The target was a type II toxin-antitoxin system HicA family toxin from Macrococcus.

Target sequence: MRKNFRQIRRILLKNGFIEMPKRGKGGHIMFFNPVTKRKLTLPSHSKDVGVGLEKEIWKQAGLDDQNL

Starting minibinder sequence: MSKLDRLFEELLEFLSEEDRKIARNIMKNFKKEFKDSPKAYEIMESVLEAMVEFVRTGEMSRDDVVHYFKEGVKSIRMIIKKMRKKAEEESQ

Co-folded model of the target and the binder:
């Protein structure tokens, strides 16, 4: 079951990440967790995120994909 | 000078005079809103440190700094609101 960007964003925000969207359409959004100091940047497109990219996102975010 | 103030001054050095005025007003309002929240200040320090790094590496354009600063404050407000709501529920 692939997640779209909006679902991934929601999970990051629930897990303490701060969202810093780039001005305008397209491009990347920076997420930063001030507790863990983890940083990641995501494409801001609305289509489904591939399973491989999703797993990489959780790894970079320091989240256990079993809880997602 | 606090760590927060030092990081903020570093960020301002990337900005036009017009954007500096806007950023100072944002910081003034942040300090007023969160004067009793050491956690909010800690998070803001981390946000500023990240923003300065991203501007220096070219990942964040100087023209976008005020926008990202505003988004950082909004995120901090939401985090602090959530923490206070949880604390109130536990104390009830």
């Amino acid at each position: 079951m692939r997640k779209n960007f909006r679902q991934i964003r929601r999970i990051l925000l629930k897990n303490g990440f701060i969202e810093m969207p780039k001005r305008g359409k397209g491009g990347h959004i920076m997420f930063f967790n001030p507790v863990t100091k983890r940083k990641l940047t995501l494409p801001s497109h609305s289509k489904d995120v591939g399973v491989g990219l999703e797993k990489e996102i959780w790894k970079q975010a320091g989240l256990d994909d079993q809880n997602l | 000078m606090s760590k927060l103030d030092r990081l903020f001054e570093e960020l301002l050095e990337f900005l036009s005079e017009e954007d500096r005025k806007i950023a100072r007003n944002i910081m003034k309002n942040f300090k007023k809103e969160f004067k009793d929240s050491p956690k909010a200040y800690e998070i803001m320090e981390s946000v500023l440190e990240a923003m300065v790094e991203f501007v220096r590496t070219g990942e964040m354009s100087r023209d976008d700094v005020v926008h990202y600063f505003k988004e950082g404050v909004k995120s901090i407000r939401m985090i602090i609101k959530k923490m206070r709501k949880k604390a109130e529920e536990e104390s009830q």

All structures were predicted, and every binding outcome was computed from them rather than measured.

The first variant combined Y68F and G72K in binder helix 4. Tyr68 had packed against target Met20, Pro21 and Lys22 and hydrogen-bonded to the Lys22 backbone, while Gly72 had grazed target Ile18. Our calculations indicated that the pair disfavored complex formation, and the starting sequence remained the working design. No reliable pose emerged; either losing the hydroxyl or crowding by lysine could have been responsible.

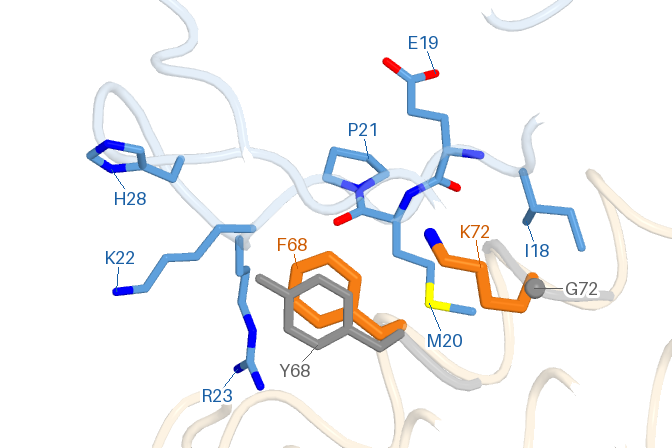
Y68F and G72K laid onto the earlier pose near target Ile18, Met20, Pro21 and Lys22, with old side chains gray, new ones orange and target residues blue. The close-ups each come from a single predicted structure, whose polar contacts are dashed; the text counts only contacts that most of the models share.

S46N replaced a helix 3 serine that lay against target Pro34. It was a probable improvement and was carried forward. Asn46 hydrogen-bonded to the Pro34 backbone and also reached target Lys37, suggesting that the longer amide spanned a gap serine could not. The pose shifted, bringing binder Val47 onto target Pro34 and binder Phe54 onto target Met20, at the cost of hydrogen bonds to target Pro21 and Arg23.

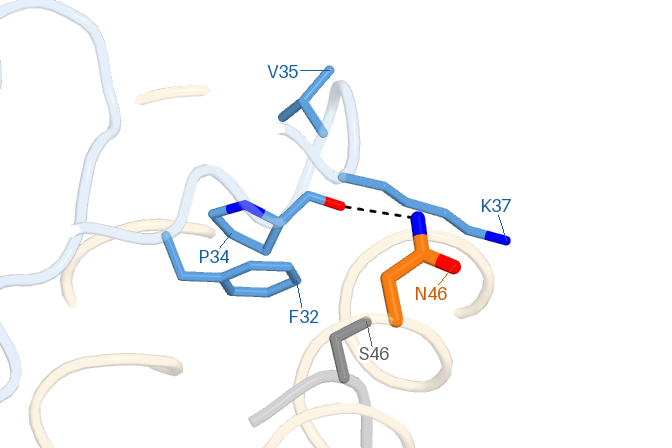
S46N beside target Phe32, Pro34, Val35 and Lys37.

F54K in helix 3 was tested with E59P and S61D in the following loop. Phe54 had covered target Met20, Met30, Phe32 and Lys39, Glu59 had touched target Met30 and formed a salt bridge with target Lys39, and Ser61 had no lasting contact. The set was expected to weaken the complex and was dropped. The binder could not be placed confidently, plausibly because a charge replaced hydrophobic packing while the salt-bridging carboxylate was removed.

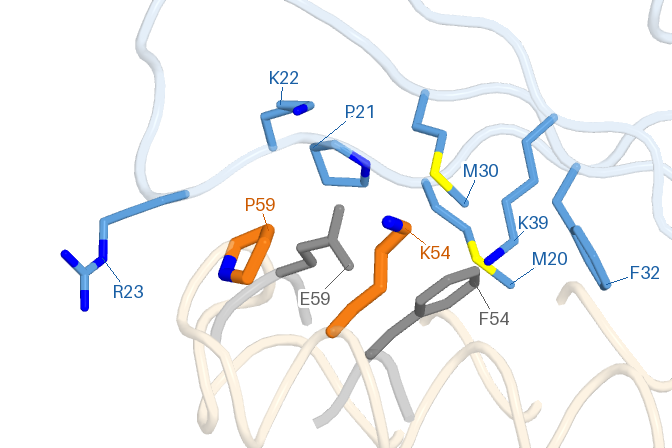
F54K and E59P near target Met20, Met30, Phe32 and Lys39.

A50G and F54I altered helix 3, where Ala50 had rested on target Phe32 and Phe54 on the surrounding methionine-rich patch. The predicted consequence for complex formation was a large loss, and neither was kept. No dependable pose was found. Glycine may have loosened the helix, and isoleucine may have lacked the ring's reach.

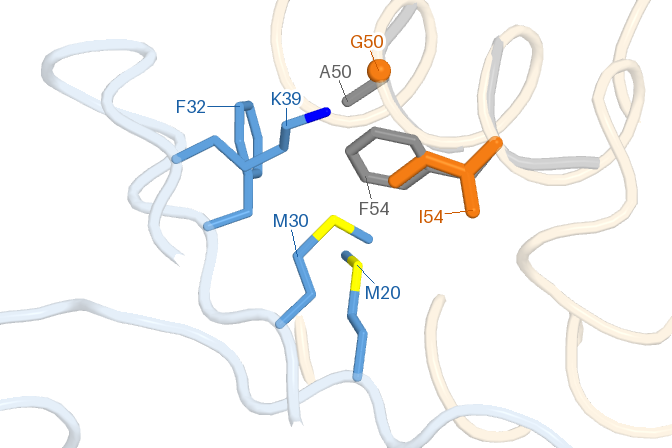
A50G and F54I laid onto the earlier pose, with target Met20, Met30, Phe32 and Lys39.

M27Y changed a helix 2 residue with no persistent target contact. Binding was predicted to be comparable, and the working design retained Met27. Tyrosine likewise found no steady partner, which probably explained the indifference.

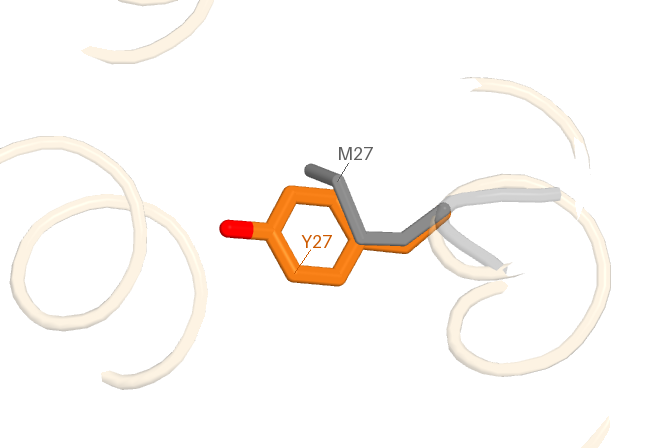
M27Y, with the old binder laid onto the new pose and no target residue close enough to draw.

N46G and S61G removed the binder side chain that engaged target Pro34 and Lys37, along with that of a noncontacting loop serine. Calculations indicated that this disfavored the complex, so the variant was discarded. Gly46 only brushed target Phe32 and Lys37. In the shifted pose, binder Glu53 gained a salt bridge to target Lys39, but binder Val47 and Phe54 lost packing. The missing amide hydrogen bond was a likely contributor.

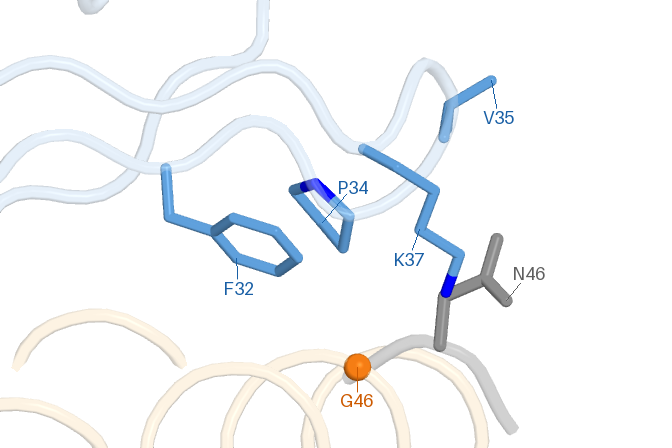
N46G with target Phe32, Pro34, Val35 and Lys37.

I43V, N46Q and V47I changed three helix 3 residues gathered around target Pro34, with Ile43 also touching target Val35. The result was a probable impairment, and none was retained. The pose was uncertain. Each change preserved the side chain's chemical class, so this region may have been sensitive to length and shape.

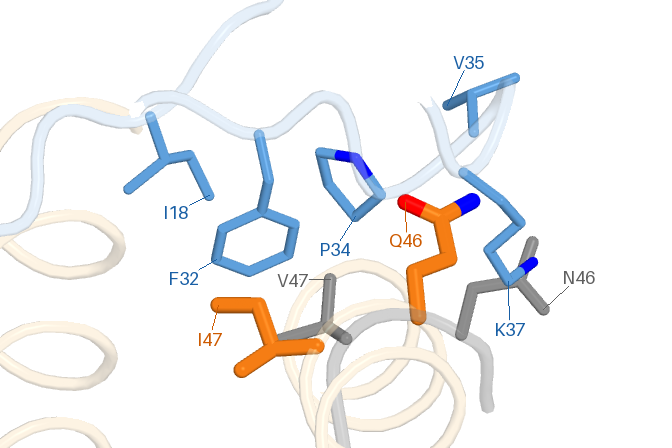
N46Q and V47I near target Ile18, Phe32, Pro34 and Lys37.

I43A, N46D and Y68P came next. Binder Ile43 and Asn46 had flanked target Pro34, and Tyr68 had lain along target Glu19, Met20 and Pro21. These changes were expected to weaken the complex and were set aside. No trustworthy pose resulted. Alanine offered less packing surface, aspartate lacked the amide's hydrogen-bond donor, and proline could have distorted helix 4.

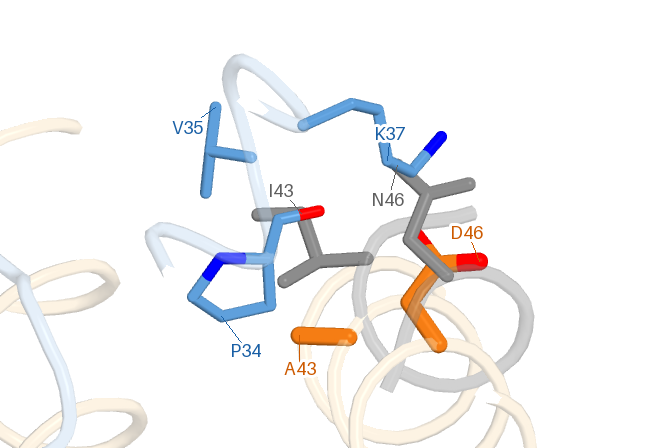
N46D and I43A beside target Pro34, Val35 and Lys37.

A50L was combined with E71R and S75Q in helix 4. Ala50 had contacted target Phe32, while Ser75 and, faintly, Glu71 had met target Ile18. The computed consequence was a gain, and all three entered the working design. Leu50 and Gln75 kept their predecessors' partners, and Arg71 formed a salt bridge with target Glu19 despite approaching the like charge of target Arg9. Binder Val47 and Met51 gained packing on target Ile18 and Met20, respectively, though some other contacts lapsed. Fuller hydrophobic packing and the charge pair may both have helped.

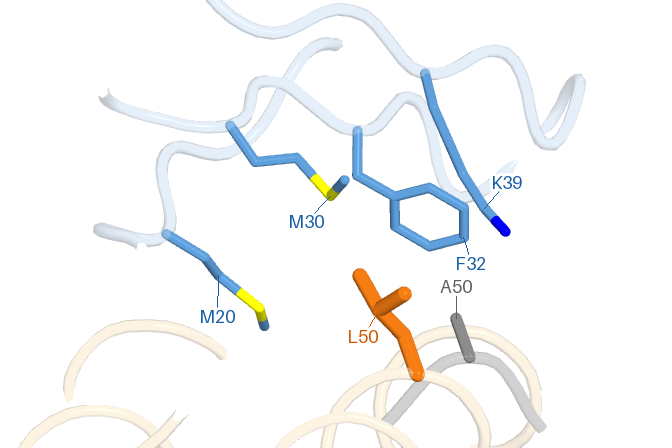
A50L among target Met20, Met30, Phe32 and Lys39.

N46Y, F54R and Y68L replaced binder residues that had contacted, respectively, the target's Pro34 region, its Lys22 and Met30, and its Pro21. With these made, binding was predicted to be far poorer, and they were rejected. Tyr46 packed against target Phe32 and Pro34 without the hydrogen bond, Arg54 bonded to the target backbone at Met20 and Pro21, and Leu68 stayed on Pro21. The new bonds apparently could not offset losing the amide and some packing by binder Ile43 and Val47.

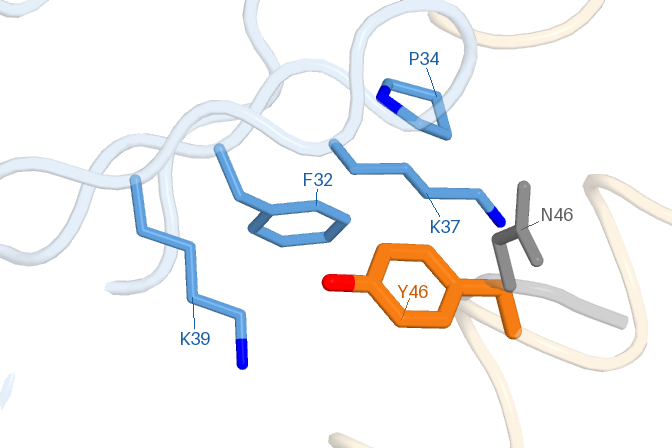
N46Y with target Phe32, Pro34, Lys37 and Lys39.

N46F and F54Y again altered the binder asparagine bonded to target Pro34 and the ring lying on target Lys22 and Met30. Our calculations indicated that the pair disfavored binding, and it was not adopted. Phe46 touched only target Phe32, while Tyr54 met target Met20 and Met30. Binder Val47 also left Pro34, suggesting that a bulky ring at position 46 fitted poorly against this target loop.

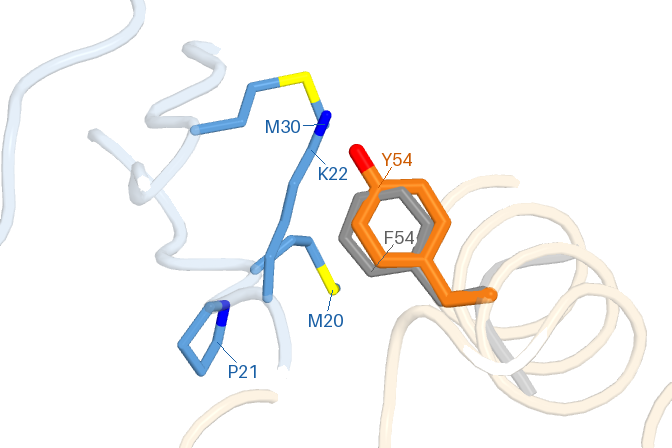
F54Y near target Met20, Lys22 and Met30, with the old binder laid onto the new pose.

N46I was made with M51V and M83F. Asn46 had engaged target Phe32, Pro34 and Lys37, Met51 in helix 3 had packed against target Met20, and Met83 in helix 4 had skimmed target Val35. A large impairment was probable, and the working design stood. Without a credible pose the cause remained open, although isoleucine could not replace the amide's bond and valine may have fallen short of Met20.

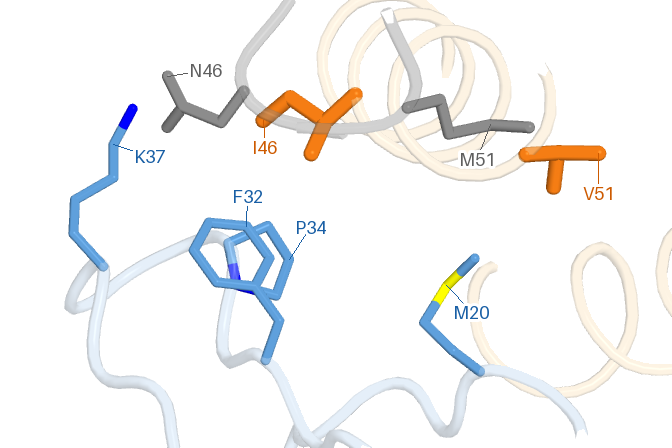
N46I and M51V near target Met20, Phe32, Pro34 and Lys37.

M51N and M83V changed the same binder methionines, which had faced target Met20 and Val35. The pair was expected to weaken the complex and was not kept. Asn51 made only marginal contact with Met20, and Val83 had no steady partner. A short polar side chain was probably a poor match for the target's methionine.

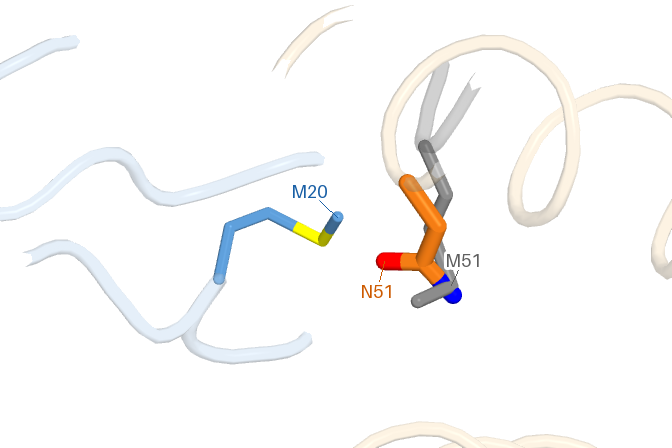
M51N beside target Met20.

K39A, I43Q and Y68Q were introduced together. The binder's own Lys39 had grazed target Val35, Ile43 had covered target Pro34 and Val35, and Tyr68 had rested on target Pro21. The modelled consequence was a large loss, and the variant was dropped. Gln43 kept the same partners, but Ala39 had none and Gln68 only skirted the target. Binder Val47 and Met51 also lost packing, consistent with polar amides substituting poorly for hydrophobic surface.

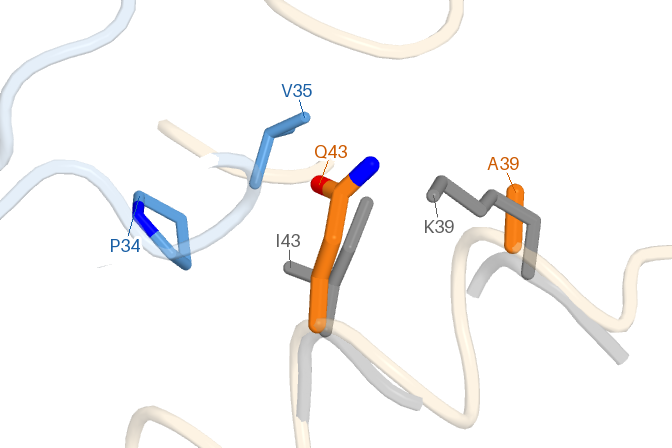
I43Q and K39A with target Pro34 and Val35.

N46E, G58D and Q75W replaced the binder asparagine at target Pro34, a noncontacting loop glycine, and the glutamine on target Ile18. Predicted binding was far poorer, so the working design was unchanged. The model settled on no reliable arrangement. Glutamate could not have donated a hydrogen bond to the Pro34 carbonyl, and tryptophan may have been too bulky.

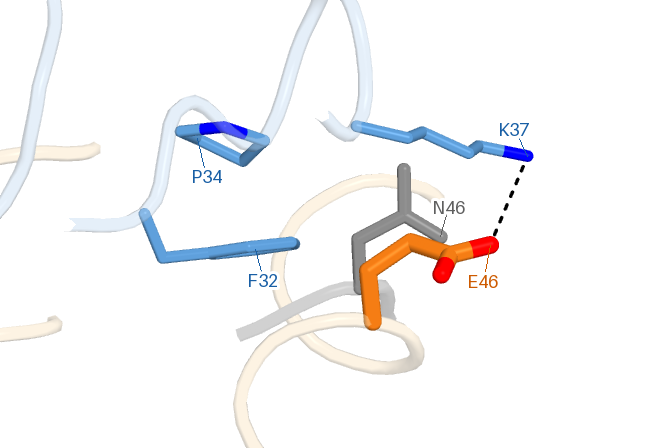
N46E near target Phe32, Pro34 and Lys37.

I43L and M60G changed the helix 3 residue on target Pro34 and Val35 and a loop residue that lightly touched target Met20. Our calculations indicated that the pair strongly favored complex formation, and both joined the working design. Leu43 kept the same partners, while Gly60 brushed target Arg23. Binder Glu59, Ser61 and Tyr68 gained packing on target Lys22, Arg23 and Met20, respectively, and binder Arg71 lost both its salt bridge and its proximity to target Arg9. Glycine may have let the loop settle against the target, although its effect was not separated from leucine's.

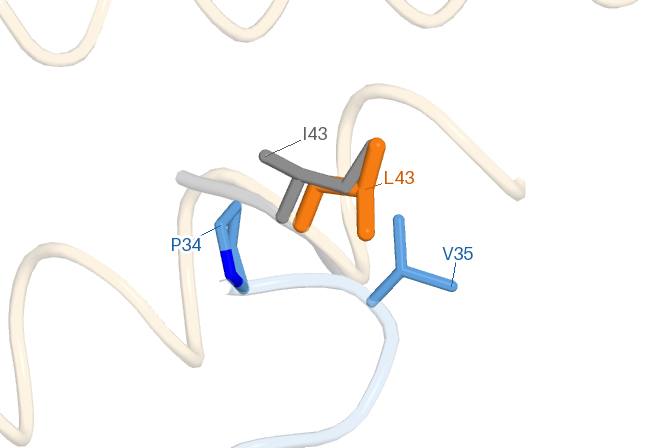
I43L beside target Pro34 and Val35.

G60D alone replaced the loop glycine that lay near target Arg23. It was a probable impairment, and Gly60 was retained. Asp60 grazed target Gly24, and binder Phe54 and Glu59 lost their packing on target Lys22, despite some gains elsewhere. Adding a side chain seemed to disturb the loop's fit.

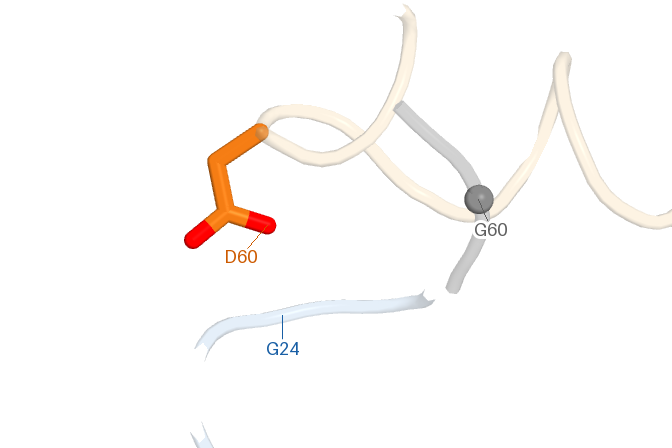
G60D near target Gly24, with the old binder laid onto the new pose.

G60Q put a longer, neutral side chain on the same glycine, at the edge of target Arg23. This was expected to weaken the complex greatly and was rejected. Gln60 found no stable partner, and binder Met51 and Phe54 came off target Met20, although salt bridges formed to target Arg23 and Glu19. Since both acidic and neutral replacements fared worse, glycine's small size or backbone freedom probably mattered more than charge.

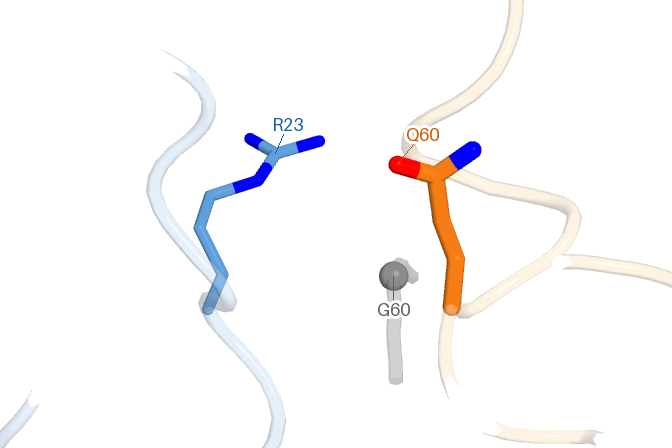
G60Q with target Arg23.

M51F, Y68W and M78L were tested together. Binder Met51 and Tyr68 had packed against target Met20, Tyr68 had also bonded to the target Pro21 backbone, and Met78 had skimmed target Leu13, Lys14 and Gly16. Binding was predicted to be poorer, and the changes were not kept. Phe51 and Trp68 preserved their predecessors' contacts, whereas Leu78 made none consistently. Binder Phe54 and Glu59 lost hold of target Lys22, so the larger rings may have displaced their neighbors, but the contacts did not settle the cause.

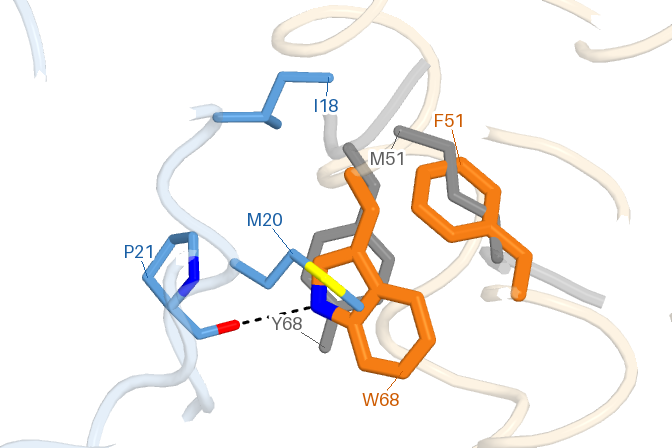
Y68W and M51F near target Ile18, Met20 and Pro21.

The best design overall carried I43L, S46N, A50L, M60G, E71R and S75Q. Its interface was modelled confidently, and its predicted binding was far better than that of the starting design.

Final sequence: MSKLDRLFEELLEFLSEEDRKIARNIMKNFKKEFKDSPKAYELMENVLELMVEFVRTGEGSRDDVVHYFKRGVKQIRMIIKKMRKKAEEESQ

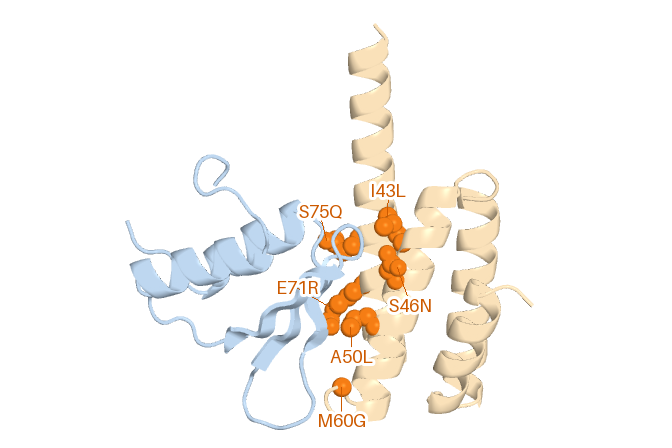
The whole final complex, with the target pale blue, the binder pale orange and side chains differing from the start as orange spheres.

The predictions favored a hydrophobic face on binder helix 3. Leu43 and Val47 enclosed target Pro34, while Leu50, Met51 and Phe54 covered the strand patch formed by target Met20, Met30 and Phe32. Binder position 46 favored asparagine, a compact hydrogen-bond donor to the target Pro34 backbone. It helped on its own, and every variant replacing it fared worse, though each carried other changes.

In the binder loop, the predictions favored glycine at position 60, with Gly58, Glu59 and Ser61 engaging target Arg23 and the acidic Glu59 pairing with target Lys22. Along helix 4, Tyr68, Arg71, Gln75 and Lys82 offered long side chains that hydrogen-bonded to the target backbone, and nonpolar Ile79 and Met83 met target Val35, although none of these was tested alone. The predictions argued against adding a side chain at binder position 60 and, less directly because the changes came in groups, against bulky or acidic residues at 46, polar residues at 43, 51 and 54, replacement of Tyr68, and new glycines or prolines in the contacting helices.